User: The target is the tRNA threonylcarbamoyladenosine biosynthesis protein TsaE from a Flavobacteriaceae bacterium: MKSTLILTKEYSLEEIEDLCSLLLPLLLGKKVLFYAPMGAGKTTLIKQLLRNLNIDGNVQSPTFSILNEYYSNEIQDFIYHFDLYRIEKEEELTQIGFEDYLDGNRTVLIEWADRLEVFKPHDALCVEIEINGLNSRVLRLMKLN

The starting design is an 84-residue minibinder: MKKLSESDEERRRRRRRREEREMLRYKLRFVARYFQRKRKKNGDDERINKLFEEFKKIIKKFNDDEDIDEVLDELLRAIIKLLD

Predicted complex (target, then binder):
Amino acid sequence: MKSTLILTKEYSLEEIEDLCSLLLPLLLGKKVLFYAPMGAGKTTLIKQLLRNLNIDGNVQSPTFSILNEYYSNEIQDFIYHFDLYRIEKEEELTQIGFEDYLDGNRTVLIEWADRLEVFKPHDALCVEIEINGLNSRVLRLMKLN
Amino acid sequence: MKKLSESDEERRRRRRRREEREMLRYKLRFVARYFQRKRKKNGDDERINKLFEEFKKIIKKFNDDEDIDEVLDELLRAIIKLLD
């Protein structure tokens, strides 16, 4: 699978608000696949993105449900968040209509996207996060071709 | 030229354009907030000030109803410069 690198950015926790302020315009209206090792801060980044979108309620990665539907007062629309950590088979996604969420123009954030093979959207953005040091991360934004 | 009634395809195209314009407005707001914070902290930063002048031109094009795709493309390029 080929991808085109859009940007690379090194950041710390102190910089995450500024990073997310500029990332959001790039991600809004897109299917966004997050690739990061455990503990890299993928969930922290997503929580900040959702905070900038003025989401009501708890902004945590679900441990018992793979889908969260959030309403953003900032953009007056829904944001969909999938956490695929606990799926065992990709076919489980058919039961919740995963492909229907991908067919729209709404923002879809997908954690643990490496669990996707057949259902991977072709027009997605990929956010890779690499641990670079104790408090340092490198984010790569790529477009799938 | 004869007047044509609006078709279903034309109605759908117009709706998509309105939705795209509203999304672009939201994207502009996020970038505007970024500049508000950065200029408050770093008011003398020449690079930030130069990029802010570019951003103001993008806002003007948006307010003048210039082509949405061109304004969006300019905005995305400006964001990538800011992240560099």
């Amino acid at each position: 699978m080929k991808s085109t690198l859009i940007l690379t950015k090194e950041y710390s926790l102190e910089e995450i608000e500024d990073l997310c302020s500029l990332l959001l315009p790039l991600l809004l209206g897109k299917k966004v696949l997050f690739y990061a090792p455990m503990g890299a801060g993928k969930t922290t980044l997503i929580k900040q993105l959702l905070r900038n979108l003025n989401i009501d309620g708890n902004v945590q990665s679900p441990t018992f449900s793979i889908l969260n539907e959030y309403y953003s007062n900032e953009i007056q629309d829904f944001i969909y968040h999938f956490d695929l950590y606990r799926i065992e088979k990709e076919e489980e996604l058919t039961q919740i209509g995963f492909e229907d969420y991908l067919d729209g123009n709404r923002t879809v954030l997908i954690e643990w996207a490496d669990r996707l093979e057949v259902f991977k959207p072709h027009d997605a953005l990929c956010v890779e996060i690499e641990i670079n040091g104790l408090n340092s991360r490198v984010l790569r934004l790529m477009k799938l071709n | 030229m004869k007047k044509l009634s609006e078709s279903d395809e034309e109605r759908r195209r117009r709706r998509r354009r309105r939705e795209e314009r509203e999304m672009l407005r939201y994207k502009l707001r996020f970038v505007a907030r970024y500049f508000q914070r950065k200029r408050k902290k770093n008011g003398d930063d020449e690079r930030i000030n130069k990029l802010f002048e570019e951003f103001k031109k993008i806002i003007k094009k948006f307010n003048d109803d210039e082509d949405i795709d061109e304004v969006l493309d300019e905005l995305l390029r400006a964001i990538i410069k800011l992240l560099d």

Where does it sit?

Expert: Its helices 1 and 3 cover a hydrophobic patch around the target's L22, L24, P25, L26 and L28. At the edges, binder R33 pairs with target E74, and binder R37 and K38 with target D18. All structures and outcomes here are computed predictions, with nothing measured. Each step is compared with the baseline, the best design so far.

User: How do the binder substitutions K27->R, F30->Y and R37->E change affinity?

Expert: They are predicted to lower it. Binder E37 loses arginine's bonds to target D18 and S21, and an acid may be unwelcome near D18. Binder Y30 gains a hydrogen bond to the target's N52 backbone but leaves L53.

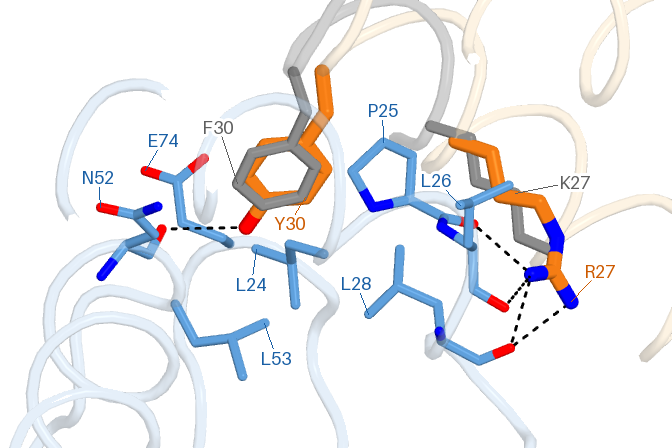
F30->Y and K27->R near target P25, L28 and N52, with old side chains gray, new ones orange and target residues blue. The close-ups each come from a single predicted structure, whose polar contacts are dashed; only those that persist from model to model count as bonds in the text.

User: Give a verdict on K27->R, R33->Y and R37->Q: tighter, looser or the same?

Expert: About the same, as modelled. Binder R27 keeps lysine's hydrogen bonds to the target backbone, though it nears the positive target K30. Binder positions 33 and 37 lose their salt bridges, suggesting that these are dispensable here.

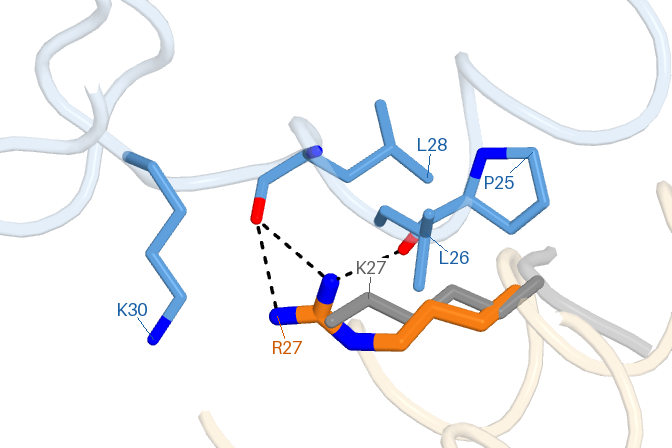
K27->R beside target P25, L28 and K30.

User: Would the R37->K, L76->A and I80->P variant bind less well than the baseline?

Expert: Yes, far less well, by prediction. Binder K37 pairs with target E17 and D18, but the small A76 hardly reaches target L26. Proline, lacking a backbone NH, may also disrupt helix 3.

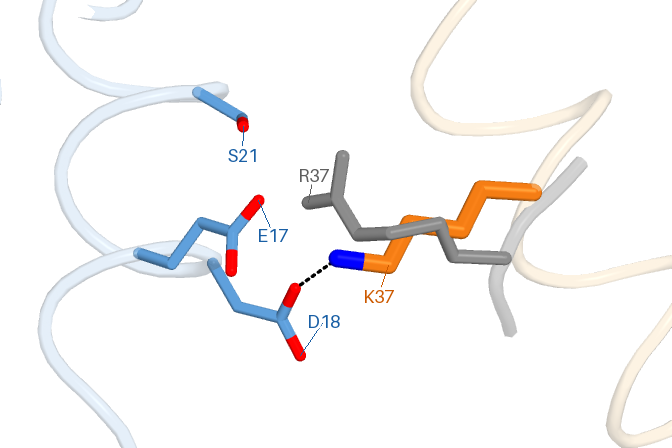
R37->K beside target E17, D18 and S21.

User: What do F30->D, L76->F and L82->R do to affinity?

Expert: Predicted affinity drops sharply. No reliable binding arrangement emerges, so the new contacts are unknown. Binder F30 normally covers target L24, P25 and L28, and binder L82 meets target L22; burying charges there is plausibly costly.

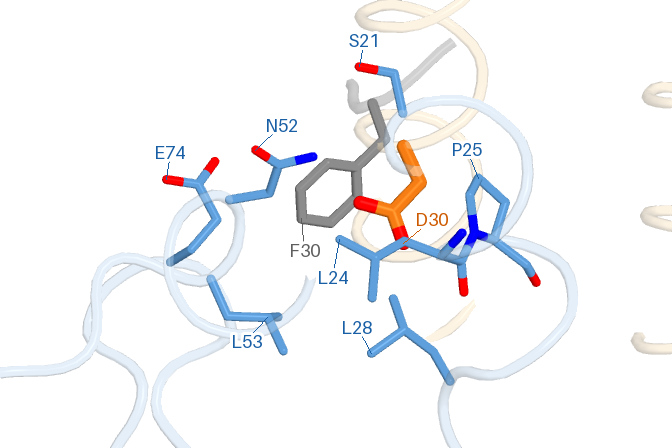
F30->D laid onto the baseline pose, near target L24, P25 and L28.

User: Tighter, looser or the same with Y26->Q, F30->L and Y34->I?

Expert: Much looser, as computed. Each smaller side chain covers less of the target: Q26 loses target E74, L30 loses target N52 and L53, and I34 loses target D18. These losses may add up.

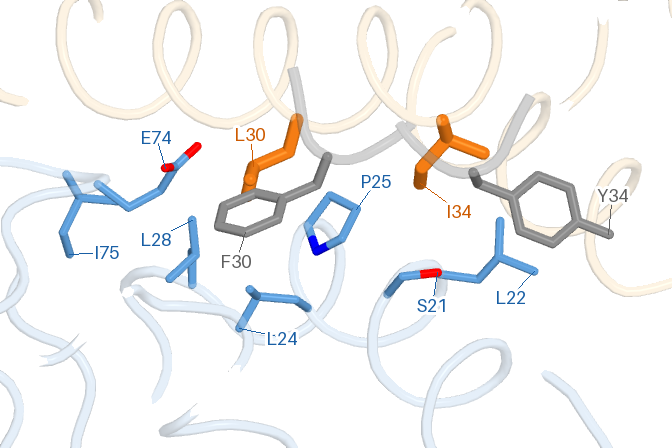
F30->L and Y34->I near target S21, L22, L24 and P25.

User: Would K27->M, F30->M and L82->F weaken binding?

Expert: Yes, a large loss is predicted. Binder M27 still lies against target P25 and L28, but its side chain cannot donate lysine's hydrogen bonds to their backbone. Binder M30 loses target N52 and L53, while F82 stays on target L22.

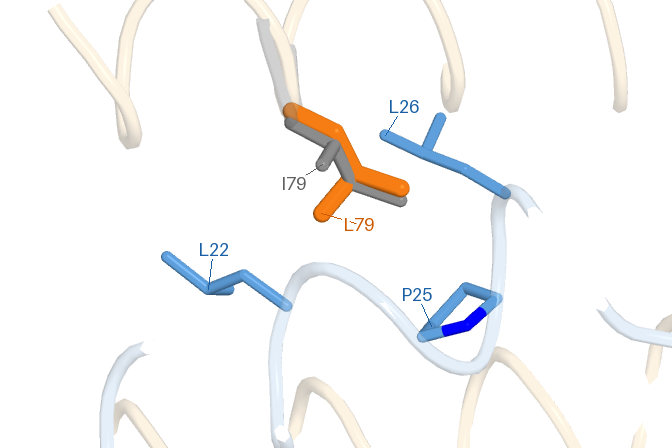
I79->L laid onto the baseline pose, near target L22, P25 and L26.

User: That substitution set comes after K27->I, K38->N and I79->L. How do those three change affinity?

Expert: They are expected to lower it greatly. The binder cannot be placed with confidence. Isoleucine cannot make binder K27's hydrogen bonds, nor asparagine K38's salt bridge to target D18, and either may contribute. The K27->M step shares the first of those losses.

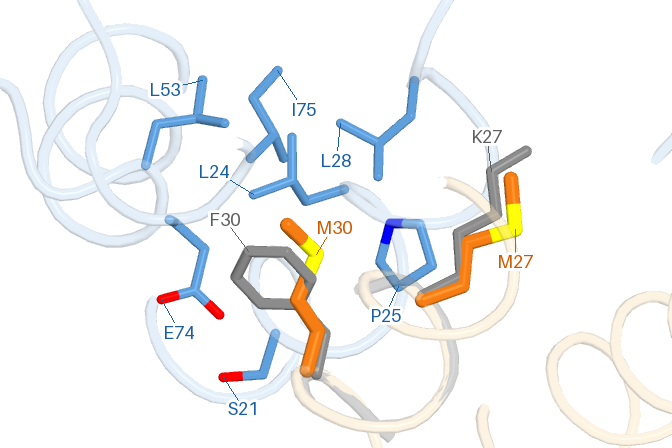
F30->M and K27->M near target L24, P25 and L28.

User: What is the verdict on R29->S, R37->V and K38->P?

Expert: Far looser, by prediction, with no dependable pose. Binder R29 only grazes target E74, but the other substitutions remove the positive partners of target D18, and proline may distort helix 1.

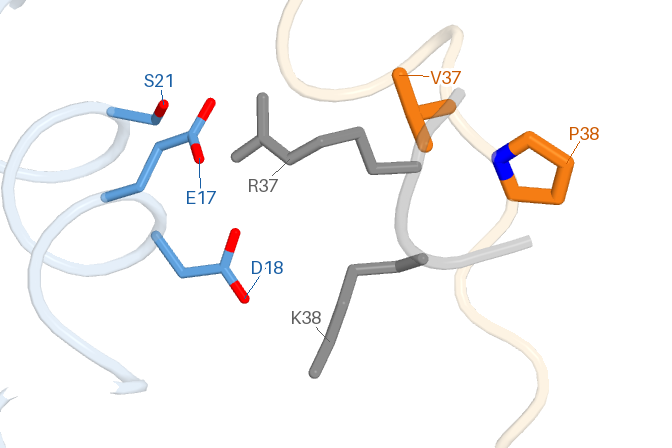
R37->V and K38->P near target E17, D18 and S21.

User: Would F30->L, R33->S and Y34->R bind less well than the baseline?

Expert: Yes, much less well, as modelled. The placement is uncertain. Serine cannot keep the salt bridge to target E74, and arginine would bring charge to where the binder's Y34 ring rests on target L22.

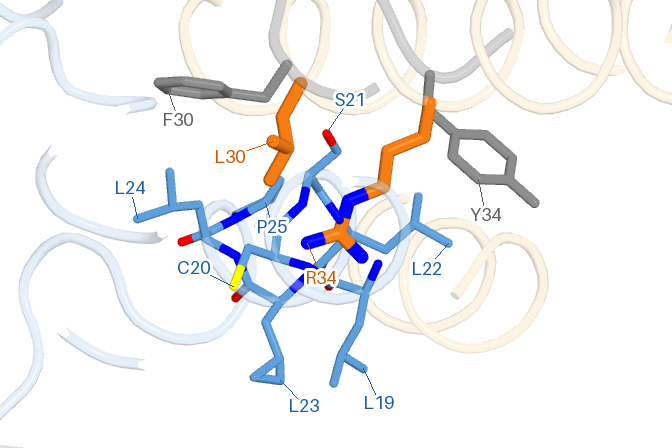
F30->L and Y34->R laid onto the baseline pose, near target S21, L22 and P25.

User: How do R33->K, Y34->F and I80->L change affinity?

Expert: They are predicted to raise it, and all three enter the baseline. Binder K33 keeps the salt bridge to target E74. Binder F34 stays on target D18 and L22 without its hydroxyl, L80 shifts from target I6 to L7, and binder R37 gains a salt bridge to target E17. These conservative changes may refine the fit, though some contacts are lost and no substitution can be credited alone.

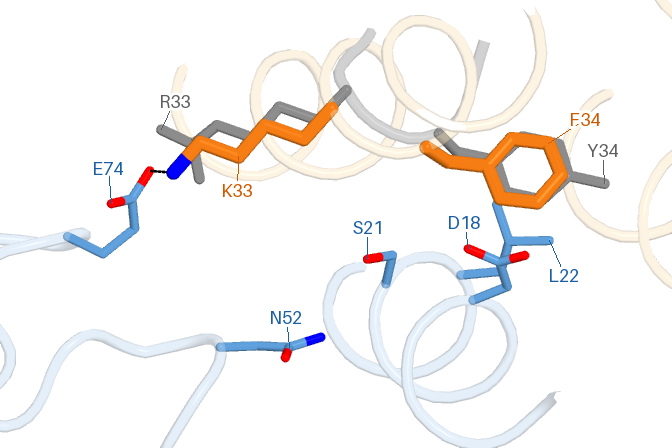
Y34->F and R33->K near target D18, L22 and E74.

User: Give a verdict on R37->Q, L80->F and L83->G.

Expert: Much looser, as computed. Binder F80 reaches more of the target, including L19 and L23, but the pose shifts and binder K27 lets go of target P25. Binder Q37 loses arginine's salt bridges, and G83 only brushes target L22. Extra contact in one place apparently fails to repay losses elsewhere.

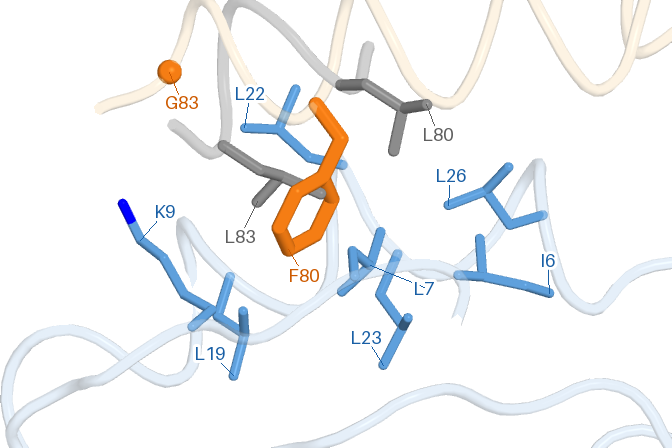
L80->F and L83->G near target L7, K9, L22 and L26.

User: Would F34->E, L80->F and L82->M weaken binding?

Expert: Yes, greatly, the prediction says. Binder E34 hydrogen-bonds to target S21, but puts an acid against target L22 and near D18, a likely mismatch. Binder F80 and M82 both retain hydrophobic contacts.

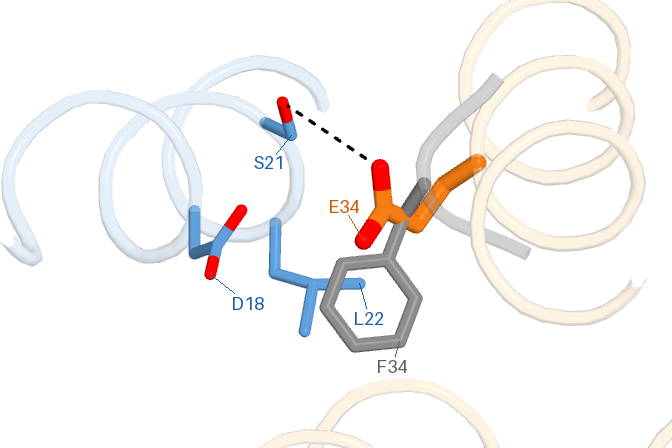
F34->E beside target D18, S21 and L22.

User: What happens to affinity with Y26->K, K27->F and D84->E?

Expert: It is predicted to fall steeply, and no trustworthy pose remains. Binder D84 scarcely meets the target, so likelier causes are losing Y26's ring against target E74 and I75, or K27's hydrogen bond to target P25.

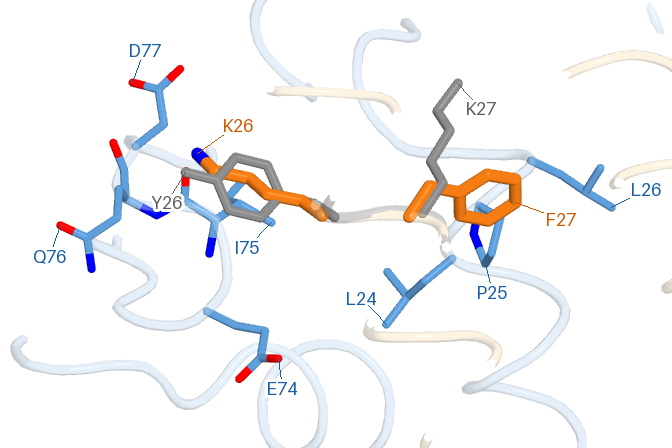
Y26->K and K27->F laid onto the baseline pose, near target P25, E74 and I75.

User: Tighter, looser or the same with F30->R, R37->K and L80->F?

Expert: Far looser, as modelled. The complex is too uncertain to read contacts from. Arginine at binder position 30 would face target L24, P25 and L28, a surface probably as unsuited to it as to aspartate.

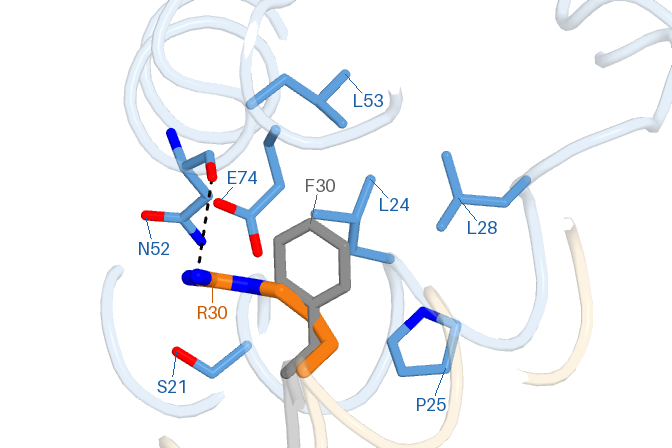
F30->R near target L24, P25, L28 and E74.

User: Would Y26->W, K27->V and L76->I bind less well?

Expert: Yes, much weaker binding is expected, with no settled pose. Valine cannot make binder K27's hydrogen bond to target P25, and tryptophan might crowd target E74 and I75.

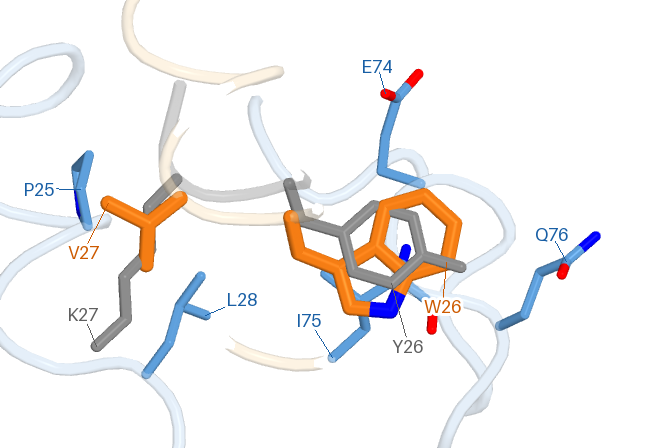
Y26->W and K27->V near target P25, L28, E74 and I75.

User: How do Y26->R, F34->M and R37->Y change affinity?

Expert: They lower predicted affinity sharply. Binder R26 gains a salt bridge to target D77 and a hydrogen bond to the I75 backbone. However, binder positions 34, 37 and 38 all loosen their hold on target D18, which may outweigh that gain.

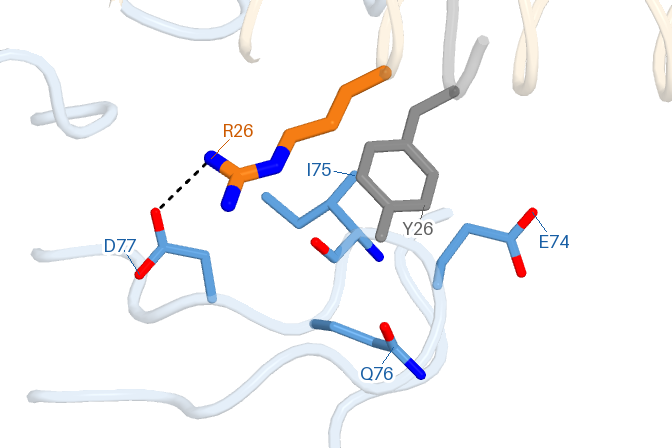
Y26->R beside target E74, I75 and D77.

User: What is the verdict on M23->G, F30->W and F34->Y?

Expert: Much looser, by prediction. Binder G23 loses target L28, and W30 keeps only target L24 and N52, perhaps being too bulky to settle in. Binder Y34 meets the same residues as phenylalanine.

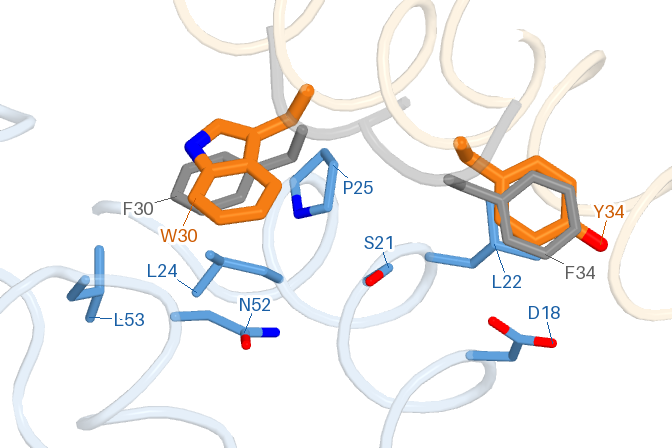
F30->W and F34->Y near target D18, L22, L24 and N52.

User: Would Y26->N, F30->I and I79->V bind less well than the baseline?

Expert: No, this variant is predicted to bind better and becomes the baseline. Binder N26 hydrogen-bonds to the target's I75 backbone, and binder R29 gains a salt bridge and a backbone hydrogen bond with target E74. Binder I30 covers a smaller area, on target S21, L24 and E74, while V79 keeps target L22, P25 and L26. Smaller side chains may let helix 1 approach the target loop, but their effects are not separated.

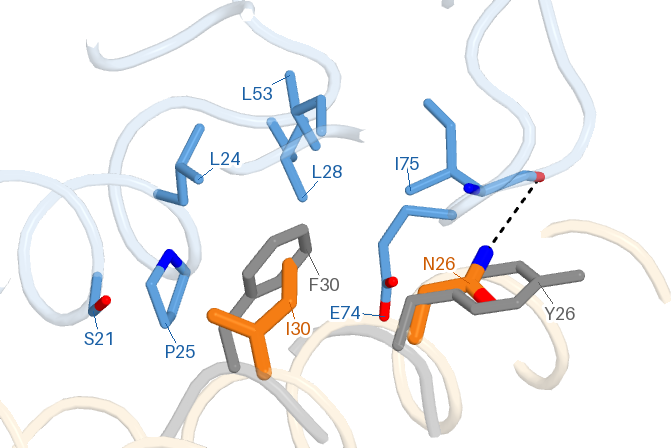
F30->I and Y26->N near target S21, L24, E74 and I75.

User: Which design is best overall?

Expert: The predictions favor the one carrying Y26->N, F30->I, R33->K, Y34->F, I79->V and I80->L: MKKLSESDEERRRRRRRREEREMLRNKLRIVAKFFQRKRKKNGDDERINKLFEEFKKIIKKFNDDEDIDEVLDELLRAVLKLLD

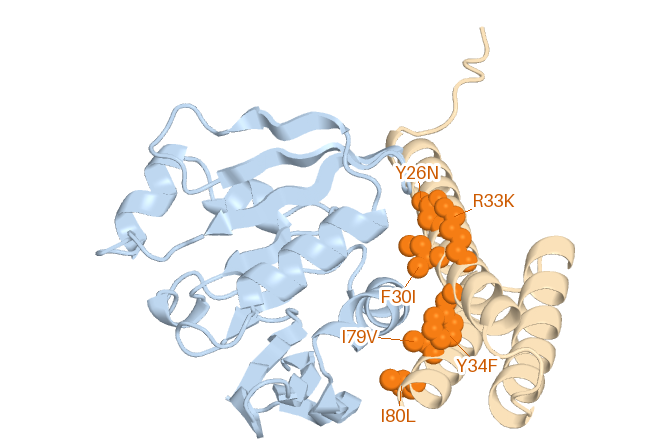
The final complex, with the target pale blue, the binder pale orange and side chains changed from the start as orange spheres.

User: What does this target want from a binder?

Expert: Every step combines substitutions, so each preference is an inference. The predictions favor hydrophobic side chains at binder positions 30, 34, 76, 79, 80, 82 and 83, covering the target from L22 to L26 and its strand at I6 and L7. Shape seems to matter: position 30 works with phenylalanine or, alongside N26 and V79, isoleucine, while variants with leucine, methionine or tryptophan fare poorly.

Around that core, they favor a hydrogen-bond donor, lysine or arginine, at binder position 27 for the target's P25 and L28 backbone, and asparagine at 26 for target I75. Positive residues at 29 and 33 suit target E74, and at 37 and 38 target D18, although the charges at 33 and 37 can go with little predicted change. They disfavor charge at 30 or 34, hydrophobic replacements at 27, and proline or glycine in the contacting helices.